The target was a bacterial type II toxin-antitoxin system toxin of the RelE/ParE family: MSSYQFTPQAVEDLFEIWSYIAADDLDAADRVEEAIHTACGFLSDTPLAGRIREDLTALPLRFWIVQPYRNYWIAYHPEKKPLHVIRIIHAARNIPNILR

The starting binder was a nanobody, numbered sequentially along its chain: QVQLQESGGGLVQAGGSLRLSCAASGRSISDLNMGWFRQAPGKEREFVAAVLKSSGKTYYADSVKGRFTISRDNAKNTVFLQMNSLKPEDTAVYYCAGMEYIYGPGVLRLIFYWGKGTQVTVSS

Computed backbone of the complex, before any changes:
Amino acid sequence: MSSYQFTPQAVEDLFEIWSYIAADDLDAADRVEEAIHTACGFLSDTPLAGRIREDLTALPLRFWIVQPYRNYWIAYHPEKKPLHVIRIIHAARNIPNILR
Amino acid sequence: QVQLQESGGGLVQAGGSLRLSCAASGRSISDLNMGWFRQAPGKEREFVAAVLKSSGKTYYADSVKGRFTISRDNAKNTVFLQMNSLKPEDTAVYYCAGMEYIYGPGVLRLIFYWGKGTQVTVSS
């Protein structure tokens, strides 16, 4: 049983990220994807670890920066069980527009 | 279970073009992200191109960007790779792949369904 669940859009985000990186380096793509899963596992155990960003959304979401790949943010709903991962976002994108 | 069969490979002169086809059976490709990979002798399989099922966005390895075009025809259950301006470095077995995420024990995993491969040989 998974301790976290991706929305359909988050699953699409995950593959888009993998494909973007895989275009340059397959091993790097796999490493970033594993780091995302590791972060999601951590957040399932520690749901308040991410930051609230009222400047980005009015939704009850928290944000976590994936380590060590700090260009990738996880937007998740901390109170859902299993943890709901809403989006996985590259930091250069317009995050408020993505979360609408 | 999806089965993938590539065709359209062969011998071509440098600068030439080939169009690879990948016919799928057992499942609709509309449910899968689709891609092409290649493996040259003595090297590991490498990513060539992908097309996403939902958005239709395409991604290409830097070495083929601008020369190769991936496309899909869901009605024909077929994926294509148009290969232009071919170079000897493009010589490889080309594999079609279906890809999807499936939940395993405790984690979401990317699963690959591989075709049998088709040889592309580009001569000088």
């Amino acid at each position: 049983m998974s301790s976290y669940q991706f929305t359909p859009q988050a699953v699409e985000d995950l593959f888009e990220i993998w494909s973007y990186i895989a275009a340059d380096d397959l091993d790097a793509a796999d490493r970033v994807e594993e780091a995302i899963h590791t972060a999601c596992g951590f957040l399932s155990d520690t749901p308040l670890a991410g930051r609230i960003r009222e400047d980005l959304t009015a939704l009850p979401l928290r944000f976590w920066i994936v380590q060590p790949y700090r260009n990738y943010w996880i937007a998740y709903h901390p109170e859902k069980k299993p943890l709901h991962v809403i989006r996985i976002i590259h930091a250069a994108r317009n995050i408020p527009n993505i979360l609408r | 279970q999806v089965q993938l069969q590539e065709s359209g490979g062969g011998l071509v002169q440098a600068g030439g073009s080939l169009r690879l086809s990948c016919a799928a059976s057992g499942r609709s490709i509309s449910d899968l992200n689709m891609g092409w990979f290649r493996q040259a002798p003595g090297k590991e399989r490498e990513f060539v191109a992908a097309v996403l099922k939902s958005s239709g966005k395409t991604y290409y390895a830097d070495s083929v960007k601008g020369r190769f075009t991936i496309s899909r025809d869901n009605a024909k259950n077929t994926v294509f790779l148009q290969m232009n301006s071919l170079k000897p470095e493009d010589t490889a077995v080309y594999y079609c792949a279906g890809m999807e995420y499936i939940y395993g024990p405790g984690v979401l995993r990317l699963i690959f369904y591989w075709g049998k491969g088709t040889q592309v040989t580009v001569s000088s």

All structures and changes in binding described here were computed by a model, not measured.

## Round 1: F112L

The binder's F112, in CDR3, lay against the target's W18. With leucine there, predicted affinity was lower, and the starting design remained the reference. L112 made no consistent contact with the target, probably because it lacked the reach and broad face of an aromatic ring.

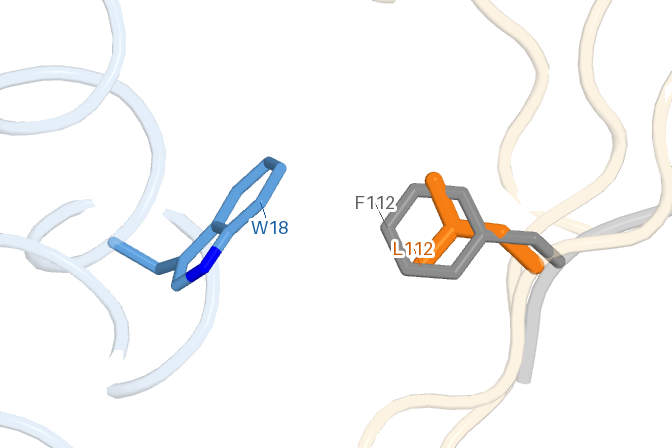
F112L beside the target's W18, with the old side chain in gray, the new one in orange and target residues in blue. Throughout, dashed lines are the polar contacts of just the one model drawn; some don't hold up in repeat predictions, and the text doesn't count them.

## Round 2: S54N

S54, in CDR2, only grazed the target's E12. Asparagine left predicted affinity about the same, so the reference stayed. N54 did form a hydrogen bond to E12, but an exposed bond may gain little over the bonds to water it replaces.

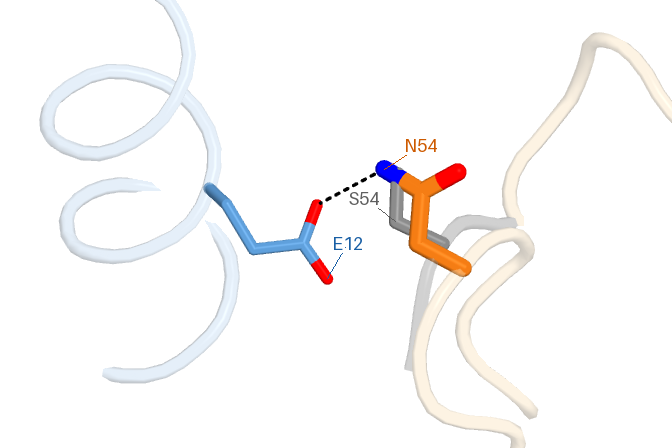
S54N next to the target's E12.

## Round 3: Y101T

In CDR3, Y101 rested on the target's V11, L14 and F15 and hydrogen-bonded to its E33. The threonine variant was less likely to bind, by the model, and was dropped. It could not be placed reliably on the target. Threonine keeps a hydroxyl, but is presumably too short to cover the hydrophobic patch and reach E33.

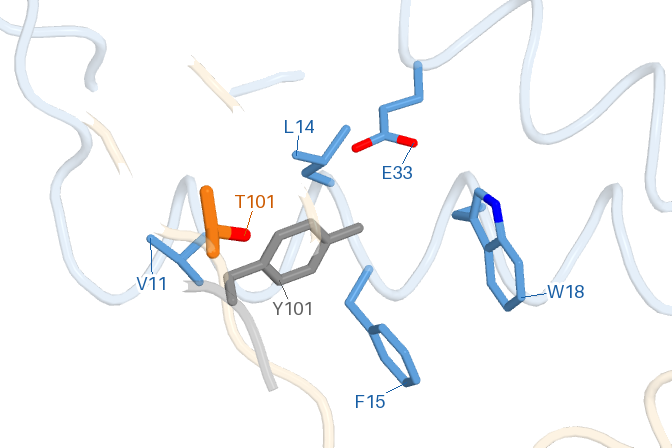
Y101T with the target's V11, L14, F15, W18 and E33.

## Round 4: Y59H

Y59, in CDR2, sat against the target's helical residues E16, S19 and Y20, with a hydrogen bond to E16. Histidine raised predicted affinity, and this design became the reference.

H59 touched the same residues but hydrogen-bonded to S19 and the backbone of Y20 instead. The smaller ring, with nitrogens that can donate or accept, may fit this polar stretch more closely. The gain came even though the binder's F47 left the target's W18 and the binder's S55 lost its bond to E12.

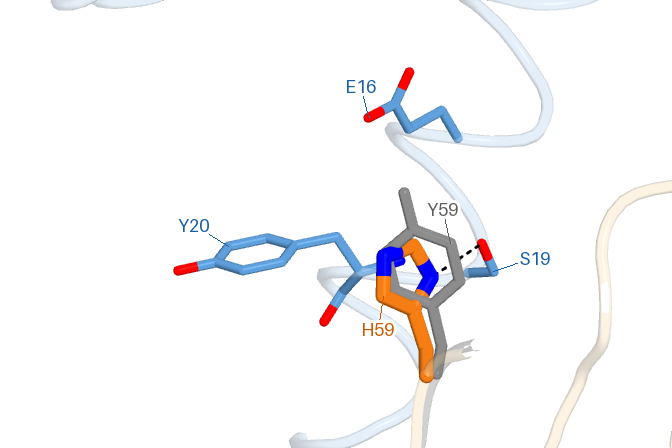
Y59H beside the target's E16, S19 and Y20.

## Round 5: S54I/Y101K

In the new reference, S54 hydrogen-bonded to the target's E12. Y101 covered the target's V11, L14 and F15, and bonded to E33 and the L14 backbone. Together the substitutions made binding far less likely, by the model, and neither was kept.

No dependable pose emerged. Isoleucine cannot bond to E12 through its side chain, and lysine replaces a ring with a flexible, charged chain on a hydrophobic patch. Either could have contributed.

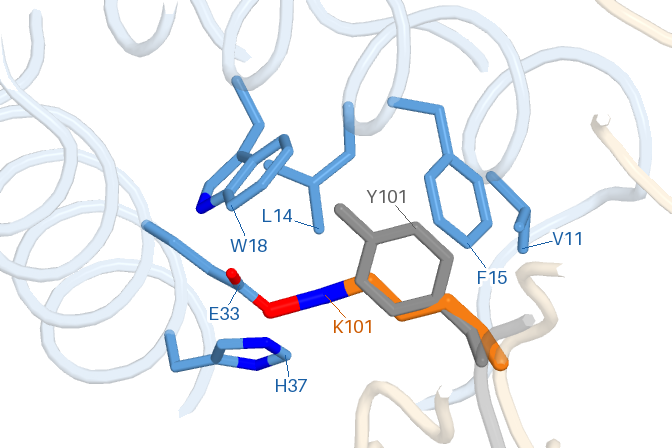
Y101K, one substitution of the pair, with the target's V11, L14, F15, W18, E33 and H37.

## Round 6: A50V

A50, in CDR2, touched the target's F15. The valine variant was more likely to bind, by the model, and took over as the reference. V50 also touched F15, and its extra methyl groups plausibly filled spare room beside the ring. Meanwhile the binder's H59 lost its packing on E16 and its bond to S19, so neither seemed essential.

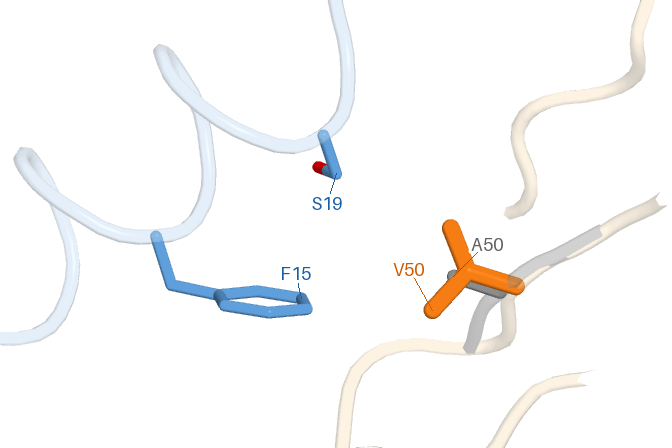
A50V near the target's F15 and S19.

## Round 7: L52V/Y101Q

L52, in CDR2, contacted the target's F15 and E16, while Y101 spanned its V11, L14, F15 and E33. Predicted affinity fell sharply, and the pair was discarded.

V52 reached only F15. Q101 preserved the hydrogen bond to E33 but otherwise touched only L14. The binder's Y103 and G106 also lost their bonds to the target's F6 and S2, and scattered new contacts did not compensate. Lost hydrophobic coverage was the likely cause, though it could not be assigned to one substitution.

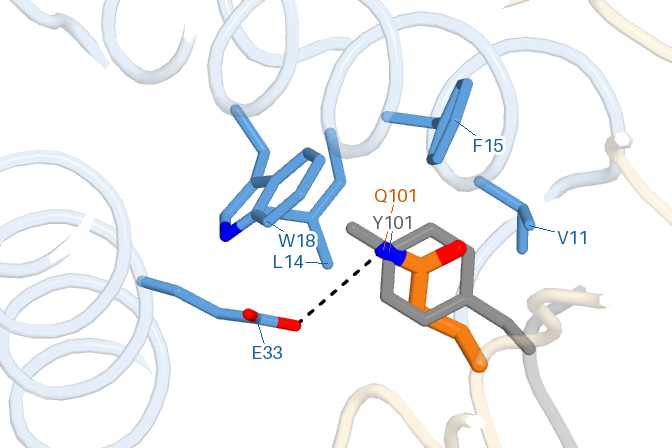
Y101Q, one substitution of the pair, with the target's V11, L14, F15, W18 and E33.

## Round 8: L110I

L110, in CDR3, nestled against the target's F15 and W18. Its isomer gave a much lower predicted affinity and was not kept.

I110 touched the same rings, so its contacts did not explain the drop. Branching closer to the backbone may have shifted the fit. Consistent with that, the binder's H59 came away from the target's S19 and Y20, and the bonding to E12 passed from the binder's S54 to S55.

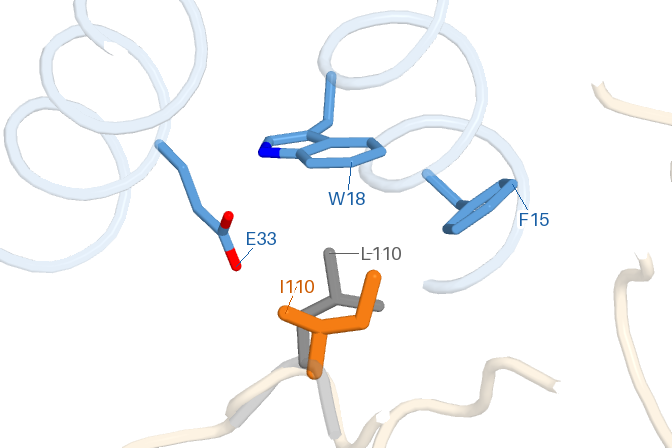
L110I with the target's F15, W18 and E33.

## Round 9: L108W

L108, in CDR3, leaned on the target's F6 and V11, and its backbone hydrogen-bonded to H37. By the model, tryptophan made binding less likely, leaving the reference unchanged. W108 retained those contacts, but the binder's Y103 lost its hydrogen bond to the F6 backbone. The bulky indole may have nudged the loop away from that target strand.

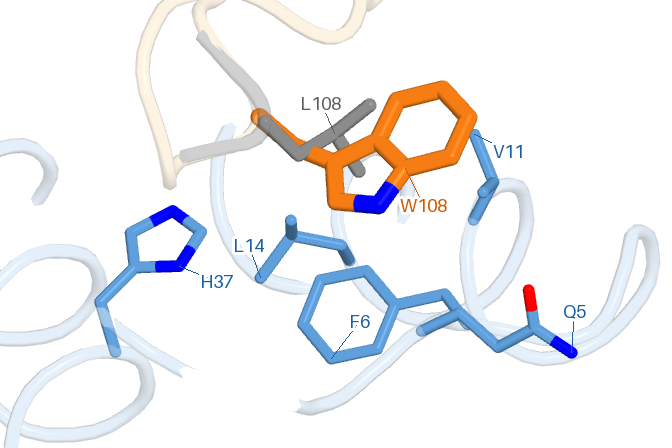
L108W among the target's Q5, F6, V11, L14 and H37.

## Round 10: Y101I

Y101 still lay across the target's V11, L14 and F15, bonded to E33. Predicted affinity was far lower with isoleucine, which was set aside. The model found no convincing placement. Hydrophobicity alone was apparently not enough, since isoleucine offers neither a flat ring nor a polar tip.

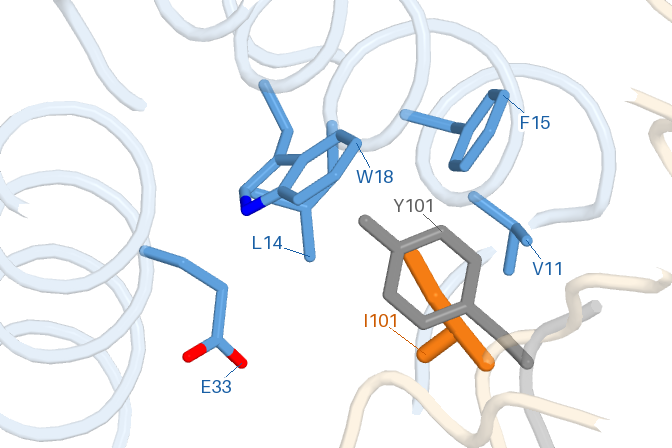
Y101I with the target's V11, L14, F15, W18 and E33.

## Round 11: M99W

M99, in CDR3, was another of the side chains around the target's F15. The tryptophan variant was much less likely to bind, by the model, and the reference stood. Its pose was uncertain, but a rigid double ring probably could not fit where a slender methionine had.

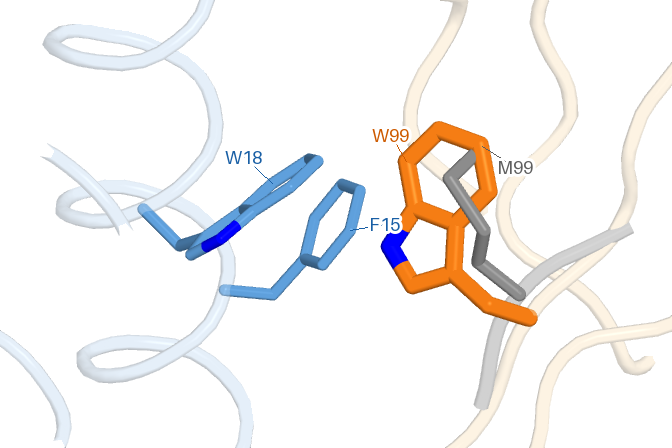
M99W laid onto the earlier design's pose, beside the target's F15 and W18.

## Round 12: L110R

This substitution replaced the leucine lying against the target's F15 and W18. Predicted affinity went down, though less than with isoleucine, and leucine was retained.

R110 still contacted both rings and added salt bridges to the target's D30 and E33, while the binder's G106 lost its backbone bond to S2. The bridges may not have repaid the cost of partly burying a charge. Both results at this position suggested that leucine's particular shape mattered.

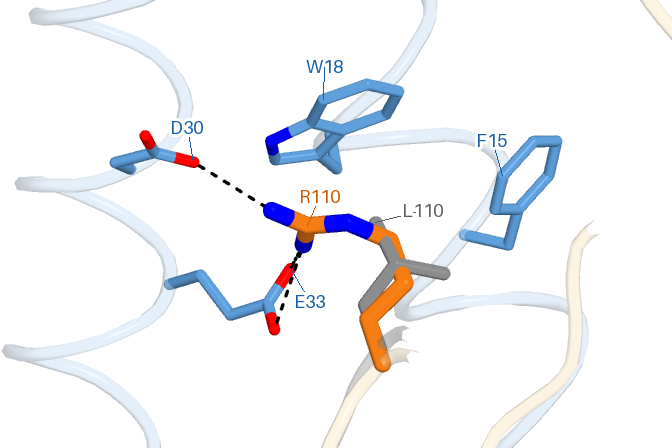
L110R with the target's F15, W18, D30 and E33.

## Round 13: S54I

Here the serine hydrogen-bonded to the target's E12 was replaced on its own. The model rated the variant less likely to bind, and it was not carried forward. I54 merely rested against E12, and small contact gains elsewhere did not offset the loss. Since asparagine had been tolerated, a polar neighbor probably suits this carboxylate better than a hydrocarbon.

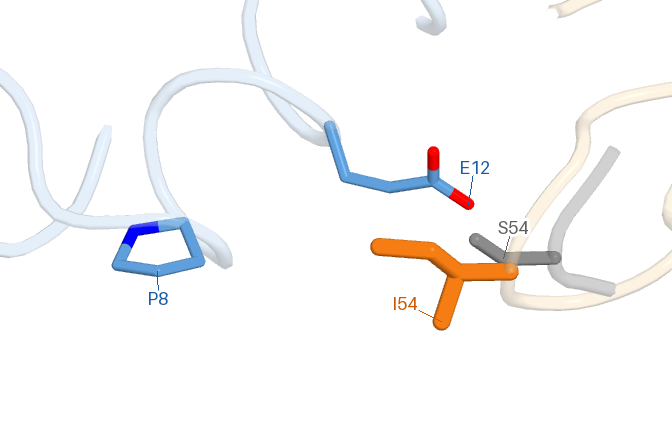
S54I near the target's P8 and E12.

## Round 14: L108E

L108 supplied hydrophobic contact with the target's F6 and V11, plus the backbone bond to H37. Glutamate lowered predicted affinity greatly and was rejected. No reliable pose remained, most likely because a carboxylate is costly to strip of water against nonpolar side chains.

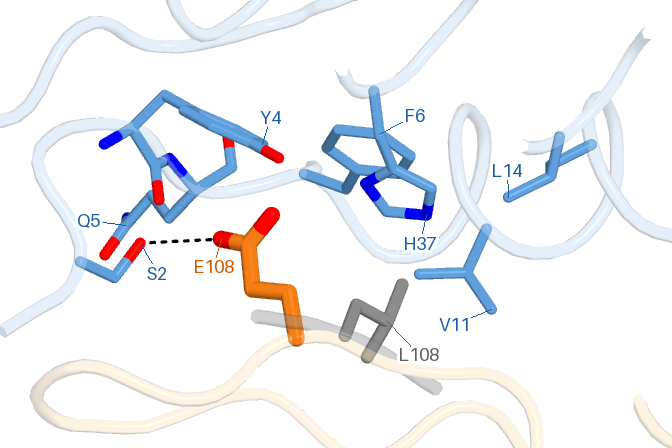
L108E with the target's S2, Y4, Q5, F6, V11, L14 and H37.

## Round 15: V50L

V50 sat against the target's F15. With leucine, the design was far less likely to bind, by the model, so valine stayed. L50 reached S19 as well as F15, but that extra contact may have reflected crowding. The space seemed to be valine-sized, with alanine too small and leucine too long.

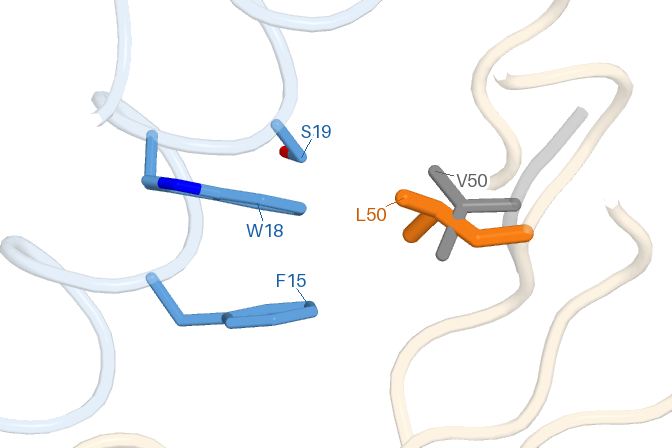
V50L beside the target's F15, W18 and S19.

## Round 16: Y101R

Arginine replaced the tyrosine that joined the target's V11, L14 and F15 to its E33. The result was a much lower predicted affinity, and the reference held. The model could not settle on a pose. Although arginine could in principle pair with E33, it apparently could not stand in for the ring on the hydrophobic patch.

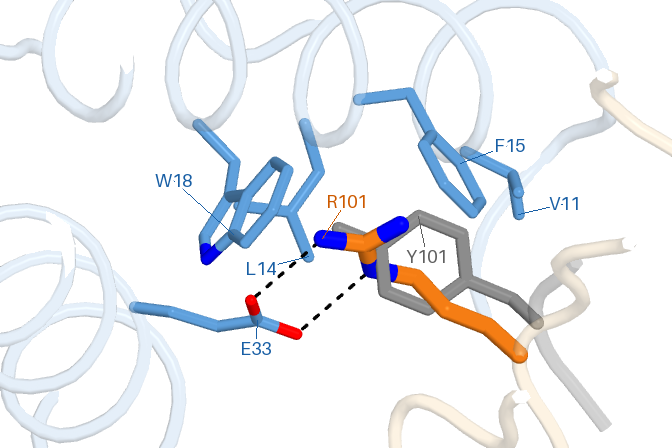
Y101R with the target's V11, L14, F15, W18 and E33.

## Round 17: L52M/P105R

L52 touched the target's F15 and E16, whereas P105, in CDR3, had no consistent target contact. Predicted affinity was higher, and both substitutions entered the reference.

M52 kept leucine's partners, and R105 made no lasting contact. The binder's H59 regained its packing on E16 and bond to S19, and its F47 now touched S19. Flexible methionine may have let CDR2 settle better. Arginine could also have changed the loop's shape or favored the acidic target surface, so neither substitution could take sole credit.

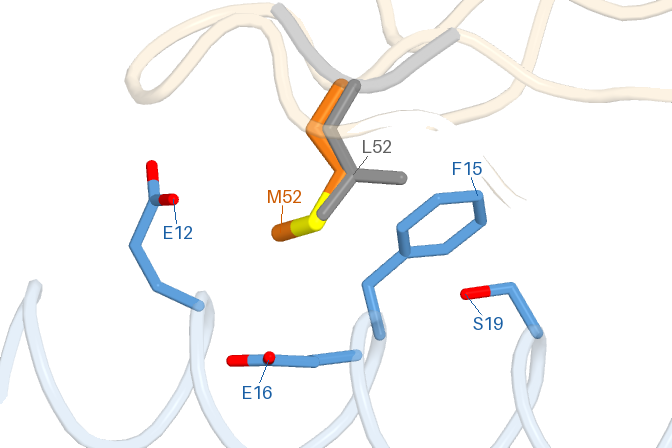
L52M, one substitution of the pair, with the target's E12, F15, E16 and S19.

## Round 18: H59Y/L108W

H59 lay along the target's E16, S19 and Y20 and bonded to S19, while L108 contacted its F6, V11 and H37. This combination was less likely to bind, by the model, and was dropped.

Y59 bonded to E16 instead of S19, and the binder's F47 traded its contact with S19 for W18. W108 kept leucine's contacts, but the binder's Y103 again lost its bond to the F6 backbone. Both residues had been the poorer choice separately, so either could have contributed.

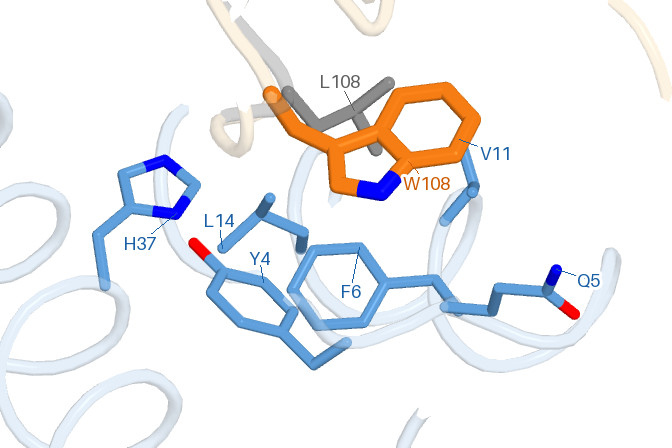
L108W, made here alongside H59Y, with the target's Y4, Q5, F6, V11, L14 and H37.

## Round 19: M52L/L108W

M52 rested on the target's F15 and E16, and L108 on its F6 and V11, with a backbone bond to H37. Predicted affinity dropped steeply, and neither substitution was kept.

Both new residues retained those contacts. However, the binder's H59 lost its packing on E16 and bond to S19, and its Y103 lost the F6 bond. The fall was larger than for L108W alone in round 9. That hinted that methionine at 52 mattered, although the backgrounds differed.

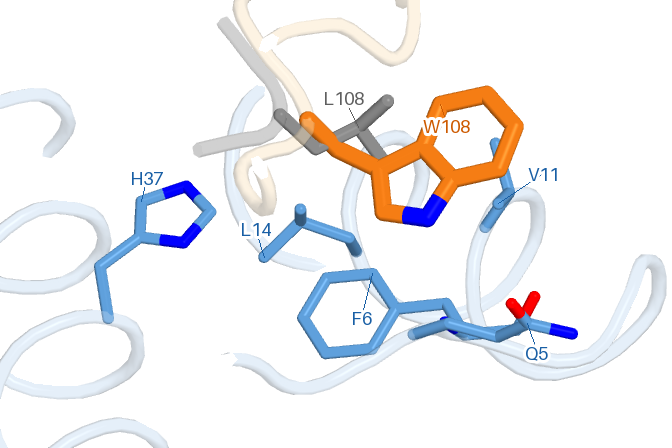
L108W, made here alongside M52L, with the target's Q5, F6, V11, L14 and H37.

## What the predictions favored

The best design came from round 17 and carried A50V/L52M/Y59H/P105R: QVQLQESGGGLVQAGGSLRLSCAASGRSISDLNMGWFRQAPGKEREFVAVVMKSSGKTHYADSVKGRFTISRDNAKNTVFLQMNSLKPEDTAVYYCAGMEYIYGRGVLRLIFYWGKGTQVTVSS

Its predicted affinity was far higher than that of the starting design, though the modelled interface was only moderately confident.

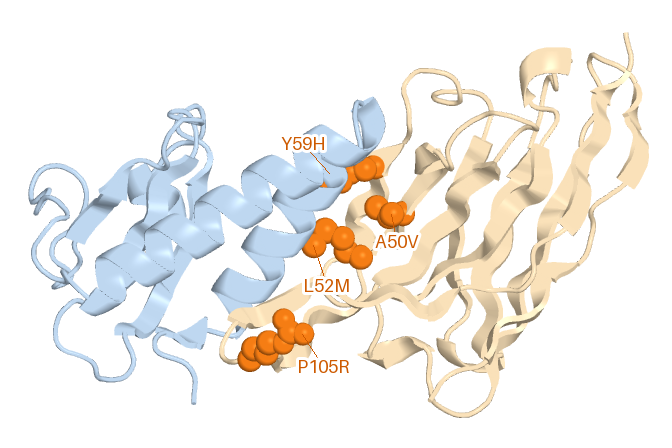
The final complex, with the target in pale blue, the binder in pale orange and the side chains that differ from the start as orange spheres.

The predictions favored a closely fitted hydrophobic cover over the target's F15, W18 and neighboring residues. On the binder, that meant valine at 50, methionine at 99, leucine at 108 and 110, and phenylalanine at 112. Methionine looked preferable at 52, though it was never tested alone. Y101, which combined a ring over the target's V11, L14 and F15 with a hydroxyl for E33, had no successful replacement.

Around that core, the model preferred polar partners: serine or asparagine at binder position 54 for the target's E12, and histidine at 59 for its E16, S19 and Y20. The binder's K57 and R109 formed salt bridges with E16 and E34, but were never varied.

The changes to avoid were extra bulk at binder positions 50, 99 and 108, branching near the backbone at 110, loss of the rings at 101 and 112, and a hydrophobic side chain at 54. Charges on the hydrophobic patch were also disfavored, even when they made salt bridges, as were changes that cost the binder's Y103 its bond to the target's F6 backbone.